# Reshaping a minibinder for a zeta toxin domain

The target, a bacterial zeta toxin domain-containing protein: MKDKQIVIVAGPNGAGKTTFVEVFLPSLFTVPLFVNADMIASGLAPFSPESEAIQAGKLMLKQIDKYVSEGLSFSFETTLAGRSYAKKIPGWRSLGYSVCLIFLSLRDAKAAQERVAYRVSQGGHNIPPEVIKRRFYNGLSNFKALYQGIVDSWFLYDNMGKTPRLIDSGGK

The starting binder, 83 residues long: MKEIIKFKELTFEEFKKLLEENGFSAKKGDFLIDVAFDEDTKEYFLVEATLDEDGKETDYYDNYSEDLEEAYEEYMEIYETLK

The site includes a largely nonpolar helical patch of target A53, I54, G57 and L61, edged by K58 and K62. Elsewhere on it lie the target's stretch from T78 to K88 and a helix bearing R134 and R135. The binder meets this surface mostly with its strands and loops.

Every structure here, and the effect of every change, comes from computer prediction rather than measurement. Each candidate is built on the best design so far and compared with it, and its changes carry forward only if it does better.

## 1. F45W, T50R and D52K

How would these changes alter the interaction with the target?

Result: They are predicted to weaken it.

Binder W45 covers the same target residues as phenylalanine: I54, G57, K58 and L61. Binder R50 adds a hydrogen bond to the target's N126 backbone, while K52 loses a faint touch on target H125. Elsewhere, contacts with target K62 and S84 disappear, perhaps outweighing the gain.

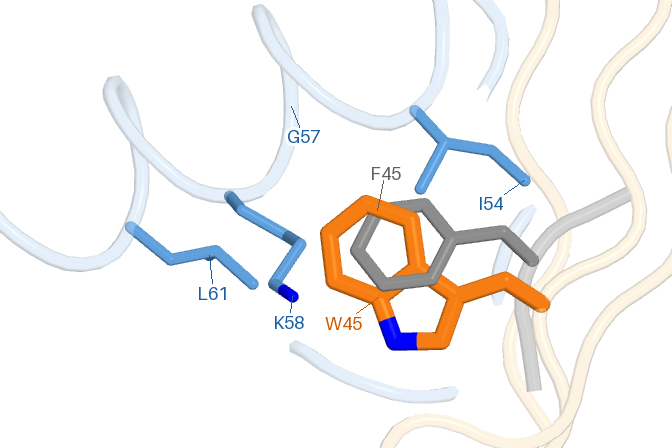
F45W beside target I54, G57, K58 and L61, with the old side chain gray, the new one orange and target residues blue. The close-ups each come from a single predicted structure, whose polar contacts are dashed; the text counts only contacts that most of the models share.

## 2. D34S and T81Y

Is this pair tolerated without loss of affinity?

Result: Yes, and predicted affinity even improves. Both changes carry forward.

The smaller binder S34 keeps the hydrogen bond to target S51 and the contact with I54. At binder position 81, threonine lies against target E130, whereas tyrosine lies against R134. Aromatic rings pair well with arginine, though either change could explain the improvement.

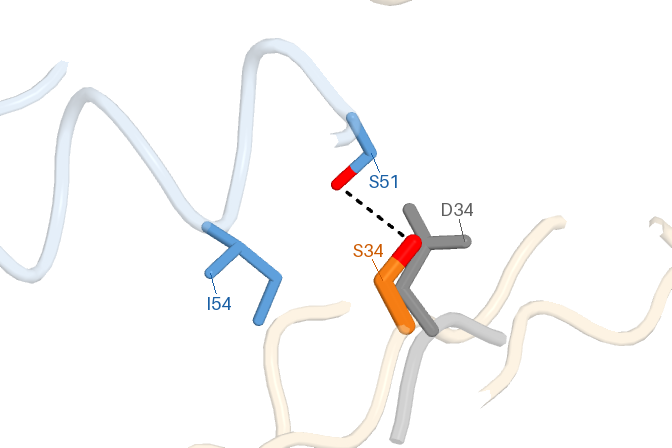
D34S with target S51 and I54.

## 3. E74L and Y81F

Would these changes hurt how the binder sticks to the target?

Result: Yes, they are predicted to hurt.

Binder F81 still rests on target R134 and also reaches K133. Leucine at binder position 74, however, cannot keep glutamate's salt bridge to target R134. That lost charge pair is a plausible cause, although the missing tyrosine hydroxyl may also matter.

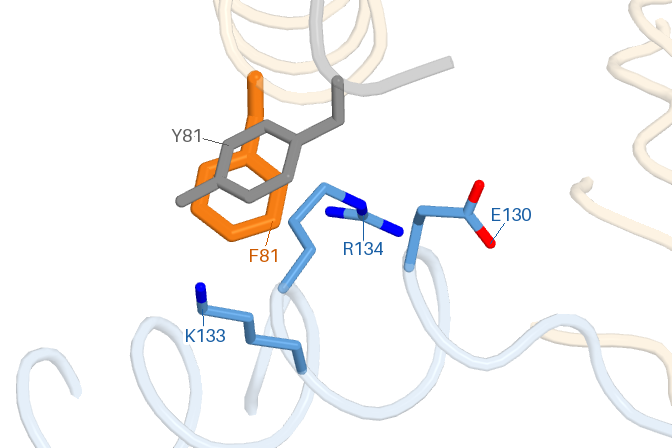
Y81F with target E130, K133 and R134.

## 4. M1I and I78Y

For binding, is this candidate an upgrade or a downgrade?

Result: A predicted downgrade.

Binder residue 1 only grazes target P49 either way. Binder Y78 keeps isoleucine's contact with target R134 and adds a hydrogen bond, but binder L82 loses its hold on target V131. The bulkier ring may disturb how this helix sits.

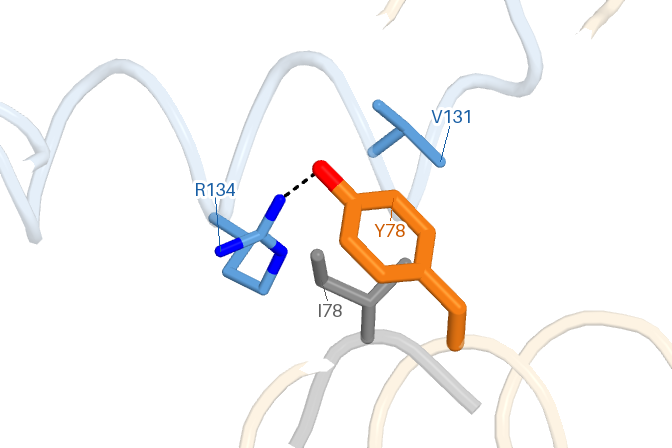
I78Y with target V131 and R134.

## 5. E77K and Y81W

What would this pair do to the interaction?

Result: Likely nothing, by prediction, so neither change is kept.

Binder E77 hardly reaches target R134, and lysine finds no lasting partner. Binder W81 retains the contact with target R134, spreads onto K133 and hydrogen-bonds to E130. Contacts with target S51 and S84 are lost elsewhere, possibly cancelling these gains.

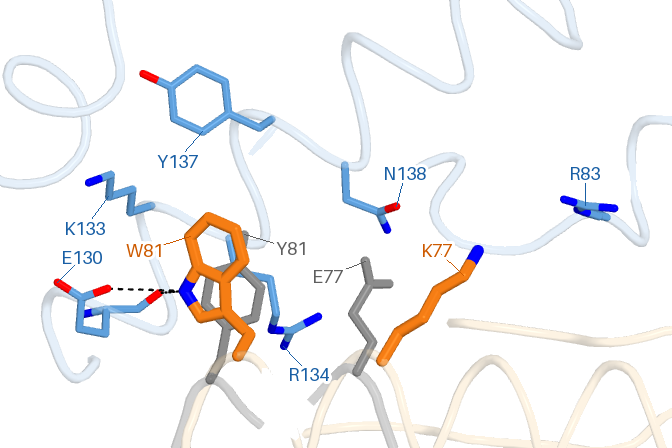
Y81W and E77K with target R83, E130, K133 and R134.

## 6. K2R, Y60L and Y61D

Can the binder take these changes without losing affinity?

Result: Yes, and predicted affinity improves greatly. All three carry forward.

Binder Y61 leans on target T79, A81 and R135. Aspartate there instead hydrogen-bonds to T79 and forms a salt bridge with R135, which seems a better match for this polar, positive spot.

Binder L60 gives up tyrosine's contacts with target A41 and E52, keeps A53, and gains A37 and a backbone hydrogen bond to target D38. Binder R2 stays on target S51 but loses a backbone bond to P49. No single change can claim the credit.

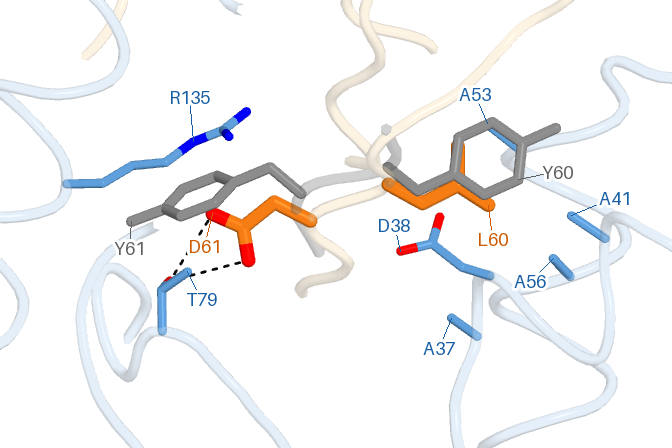
Y60L and Y61D with target A37, D38, A53, T79 and R135.

## 7. V47A and E48V

Would this pair harm binding?

Result: Yes, the predicted harm is large.

Binder E48 forms salt bridges with target R134 and R135, and valine forfeits both. Shrinking binder V47 to alanine keeps target A53 but loses I54. Giving up charge pairing and nonpolar contact on the same strand probably explains the size of the drop.

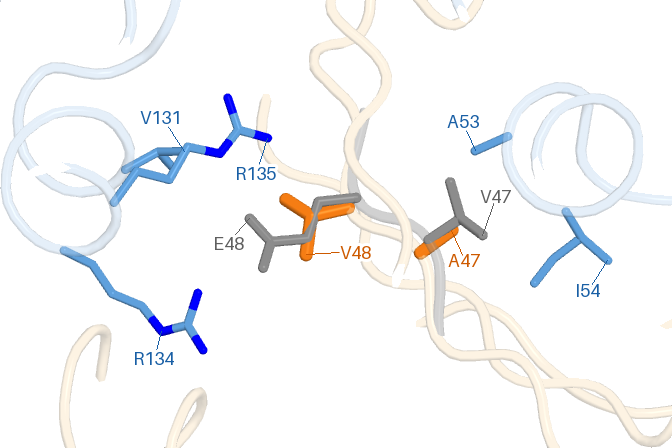
E48V and V47A with target A53, I54, R134 and R135.

## 8. D40N and E77K

Is this candidate a step up or down for binding?

Result: A predicted step down.

Neutral N40 loses the binder's salt bridge to target K62. Binder E77 now pairs with target R83, so lysine puts two positive charges together. That pair is absent from the design behind candidate 5, which may explain why E77K seems harmless there, though D40N could also be responsible.

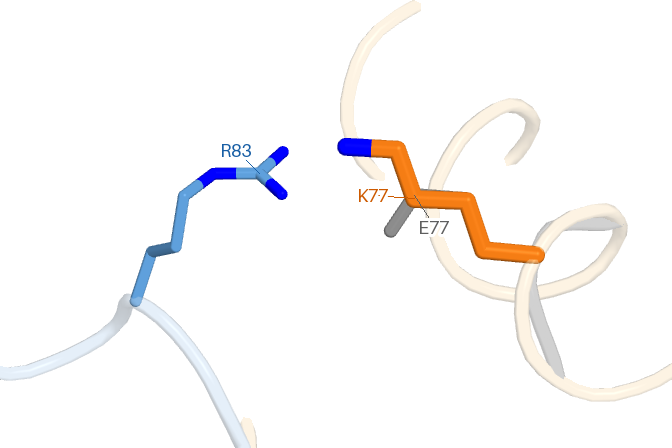
E77K with target R83.

## 9. D38W and Y64P

How would these changes affect the interaction?

Result: They are expected to weaken it sharply.

Binder W38 lies against target K58 and K62 but lacks aspartate's salt bridge to K58. Binder Y64 contacts target L61, S84 and K88, while proline keeps only S84. Proline also lacks a backbone NH and may distort the strand.

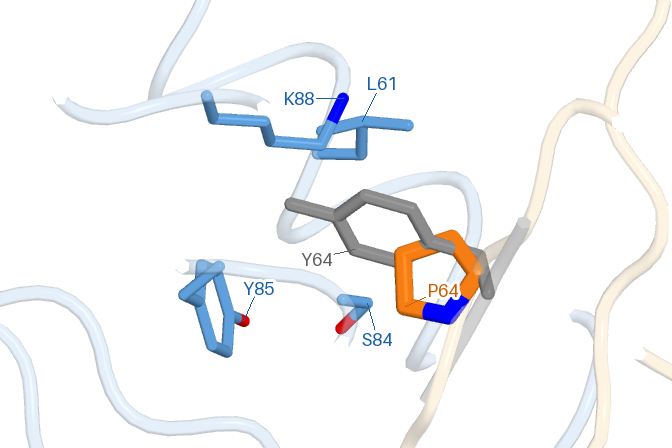
Y64P with target L61, S84, Y85 and K88.

## 10. D62E and Y64F

Are these changes tolerated with no cost in affinity?

Result: Yes, and modelled affinity rises. Both carry forward.

Binder D62 only skims the target. Glutamate, one carbon longer, reaches target M60 and hydrogen-bonds to T78 and Y85. Binder F64 keeps tyrosine's contacts, adding target Y85 and a backbone hydrogen bond to S84. Better reach, a better-seated ring or both may be at work.

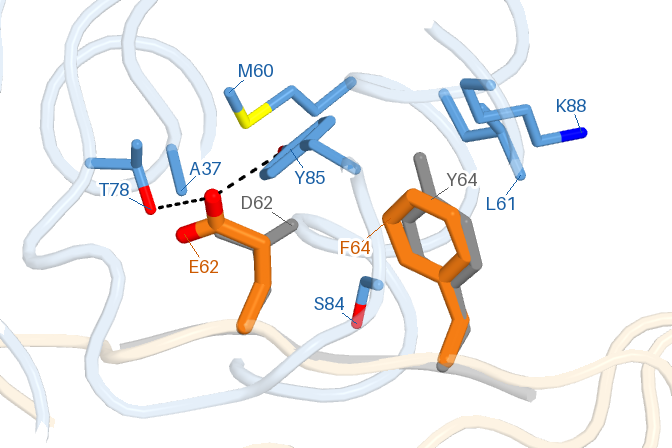
Y64F and D62E with target M60, L61, T78, S84, Y85 and K88.

## 11. R2S and F64R

Would this pair loosen the binder's grip?

Result: Yes, a looser grip is predicted.

Binder R64 still touches target L61 and K88, but loses the ring's contacts with S84 and Y85 and brings a positive charge close to K88. This spot appears to prefer an aromatic ring. Binder S2 also loses arginine's contact with target S51.

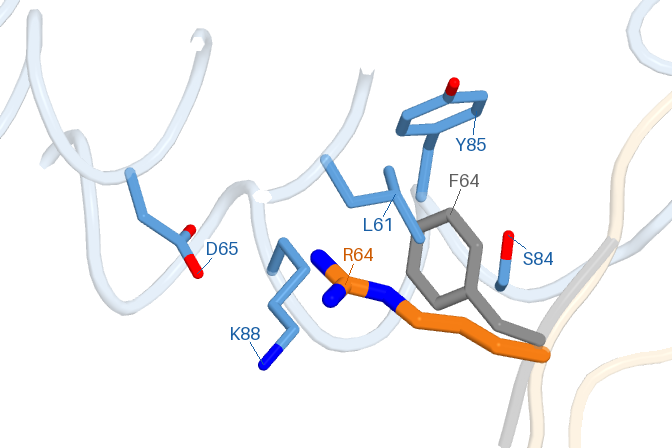
F64R with target L61, S84, Y85 and K88.

## 12. E48K and I78V

Does this candidate upgrade or downgrade binding?

Result: It is a computed downgrade.

Reversing the charge of binder E48 removes its salt bridges to target R134 and R135, and the shorter binder V78 loses its contact with R134. Together with candidate 7, this suggests that position 48 needs an acid, though neither tests it alone.

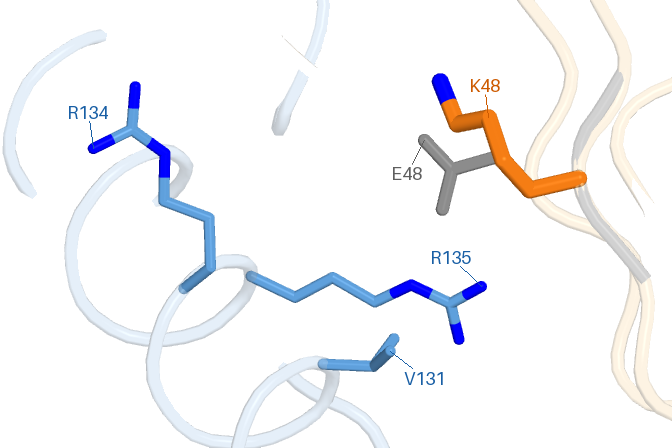
E48K with target V131, R134 and R135.

## 13. D38A, D52S and E70P

How would the interaction respond to these changes?

Result: It would weaken, according to the prediction.

Binder A38 and S52 preserve the contacts with target K58 and H125, respectively. Binder P70 loses glutamate's salt bridge to target K87 and puts proline in a helix, making it the likeliest suspect. Binder E62 also loses its bond to target T78.

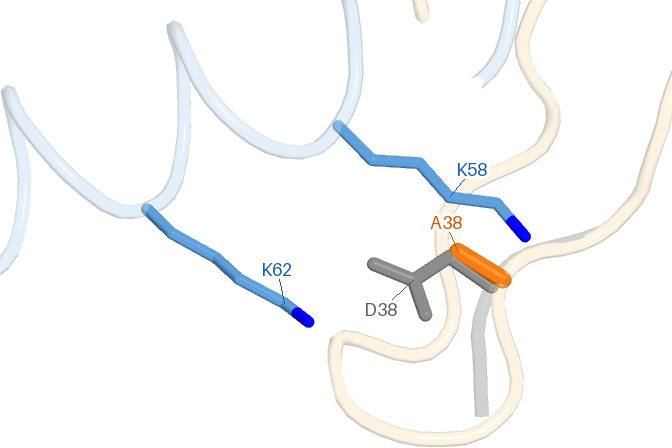
Binder D38A with target K58 and K62.

## 14. D59N, N63P and E70N

Does affinity survive these changes?

Result: No, predicted affinity falls steeply.

Binder N59 looks helpful, removing a negative charge near target D38 and bonding to the target's N126 backbone. But binder P63 loses a hydrogen bond to the backbone of target G82, and binder N70 loses the salt bridge to target K87. These losses, plus proline in a strand, probably dominate.

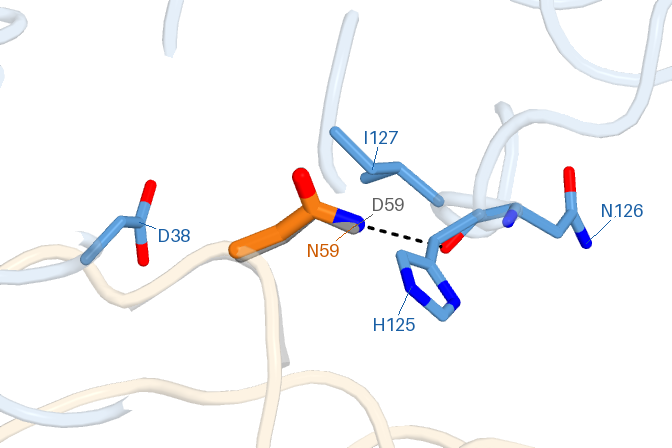
D59N with target D38, H125, N126 and I127.

## 15. F31S and E57R

Would these changes hurt binding?

Result: Yes, they are expected to.

Binder R57 forms salt bridges with target D38 and E52, but gives up glutamate's hydrogen bonds to target S51, E52 and A53. Binder S31 is left with only a glancing contact where the ring rests on target V131. Better charge matching apparently does not repay these losses.

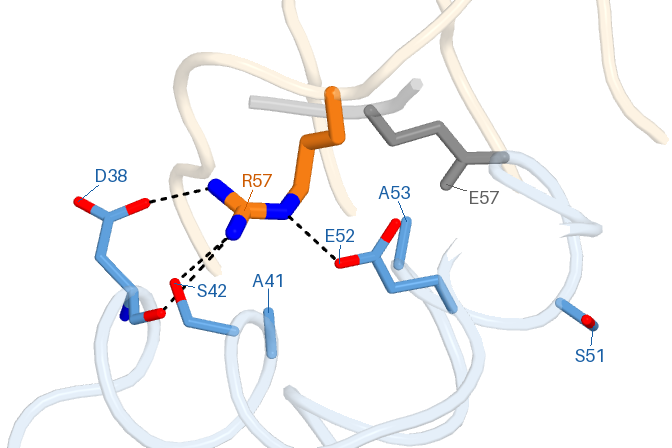
E57R with target D38, S42, S51, E52 and A53.

## 16. R2K and D61E

For binding, is this pair an upgrade or a downgrade?

Result: Neither; it is a predicted sideways move and is not kept.

Binder E61 stays against target T79 and R135, trading the R135 salt bridge for extra hydrogen bonds to T78 and the T79 backbone. Binder K2 touches target S51 more faintly than arginine does. Either acid seems acceptable at position 61.

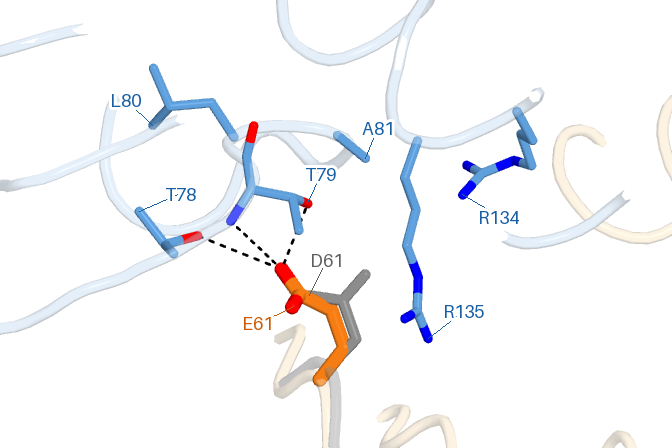
D61E with target T78, T79 and R135.

## 17. E62Q and E66M

What would these changes do to the interaction?

Result: They are predicted to weaken it.

Binder Q62 keeps the contacts with target M60 and Y85 but loses the hydrogen bond to T78. Binder E66 only brushes target K88, and methionine makes no stable contact. This hints that position 62 needs glutamate's carboxylate as well as its length.

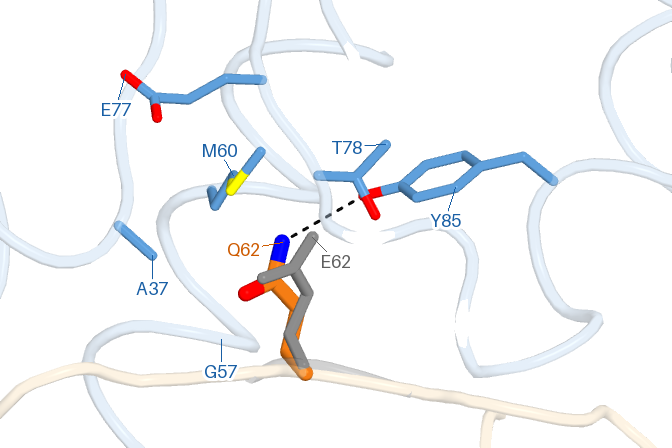
E62Q with target M60, T78 and Y85.

## What this target wants from a binder

The best design overall is candidate 10: MREIIKFKELTFEEFKKLLEENGFSAKKGDFLISVAFDEDTKEYFLVEATLDEDGKETDLDENFSEDLEEAYEEYMEIYEYLK

It carries K2R, D34S, Y60L, Y61D, D62E, Y64F and T81Y. Its interface is modelled with confidence, and its predicted binding is far better than the starting design's.

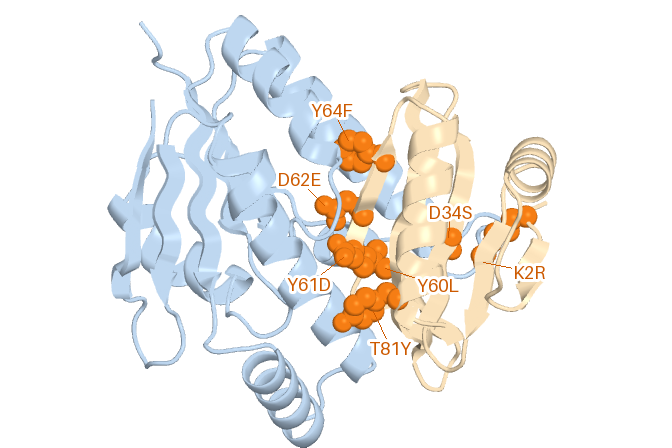
The whole final complex, with the target pale blue, the binder pale orange and side chains that differ from the start as orange spheres.

Because the changes come in groups, preferences at single positions remain inferences. The predictions favor acids facing the target's positive side chains: binder E48 at target R134 and R135, and binder D40, E70 and E77 at target K62, K87 and R83, respectively. They also favor leucine at binder position 60 against target A37 and A53, either acid at 61 beside target T79 and R135, and glutamate at 62 to reach target T78 and Y85.

Nonpolar contacts complete the favored interface. Binder F45 and V47 cover the target's helical patch, binder F64 sits against target L61 and Y85, and binder F31, I78 and Y81 meet the target helix bearing V131 and R134. Binder S34 and E57 supply hydrogen bonds around target S51.

The predictions argue against removing or reversing the paired acids, placing a positive charge at binder position 64, shrinking the nonpolar side chains, and putting proline into the binder's contacting strands or helix.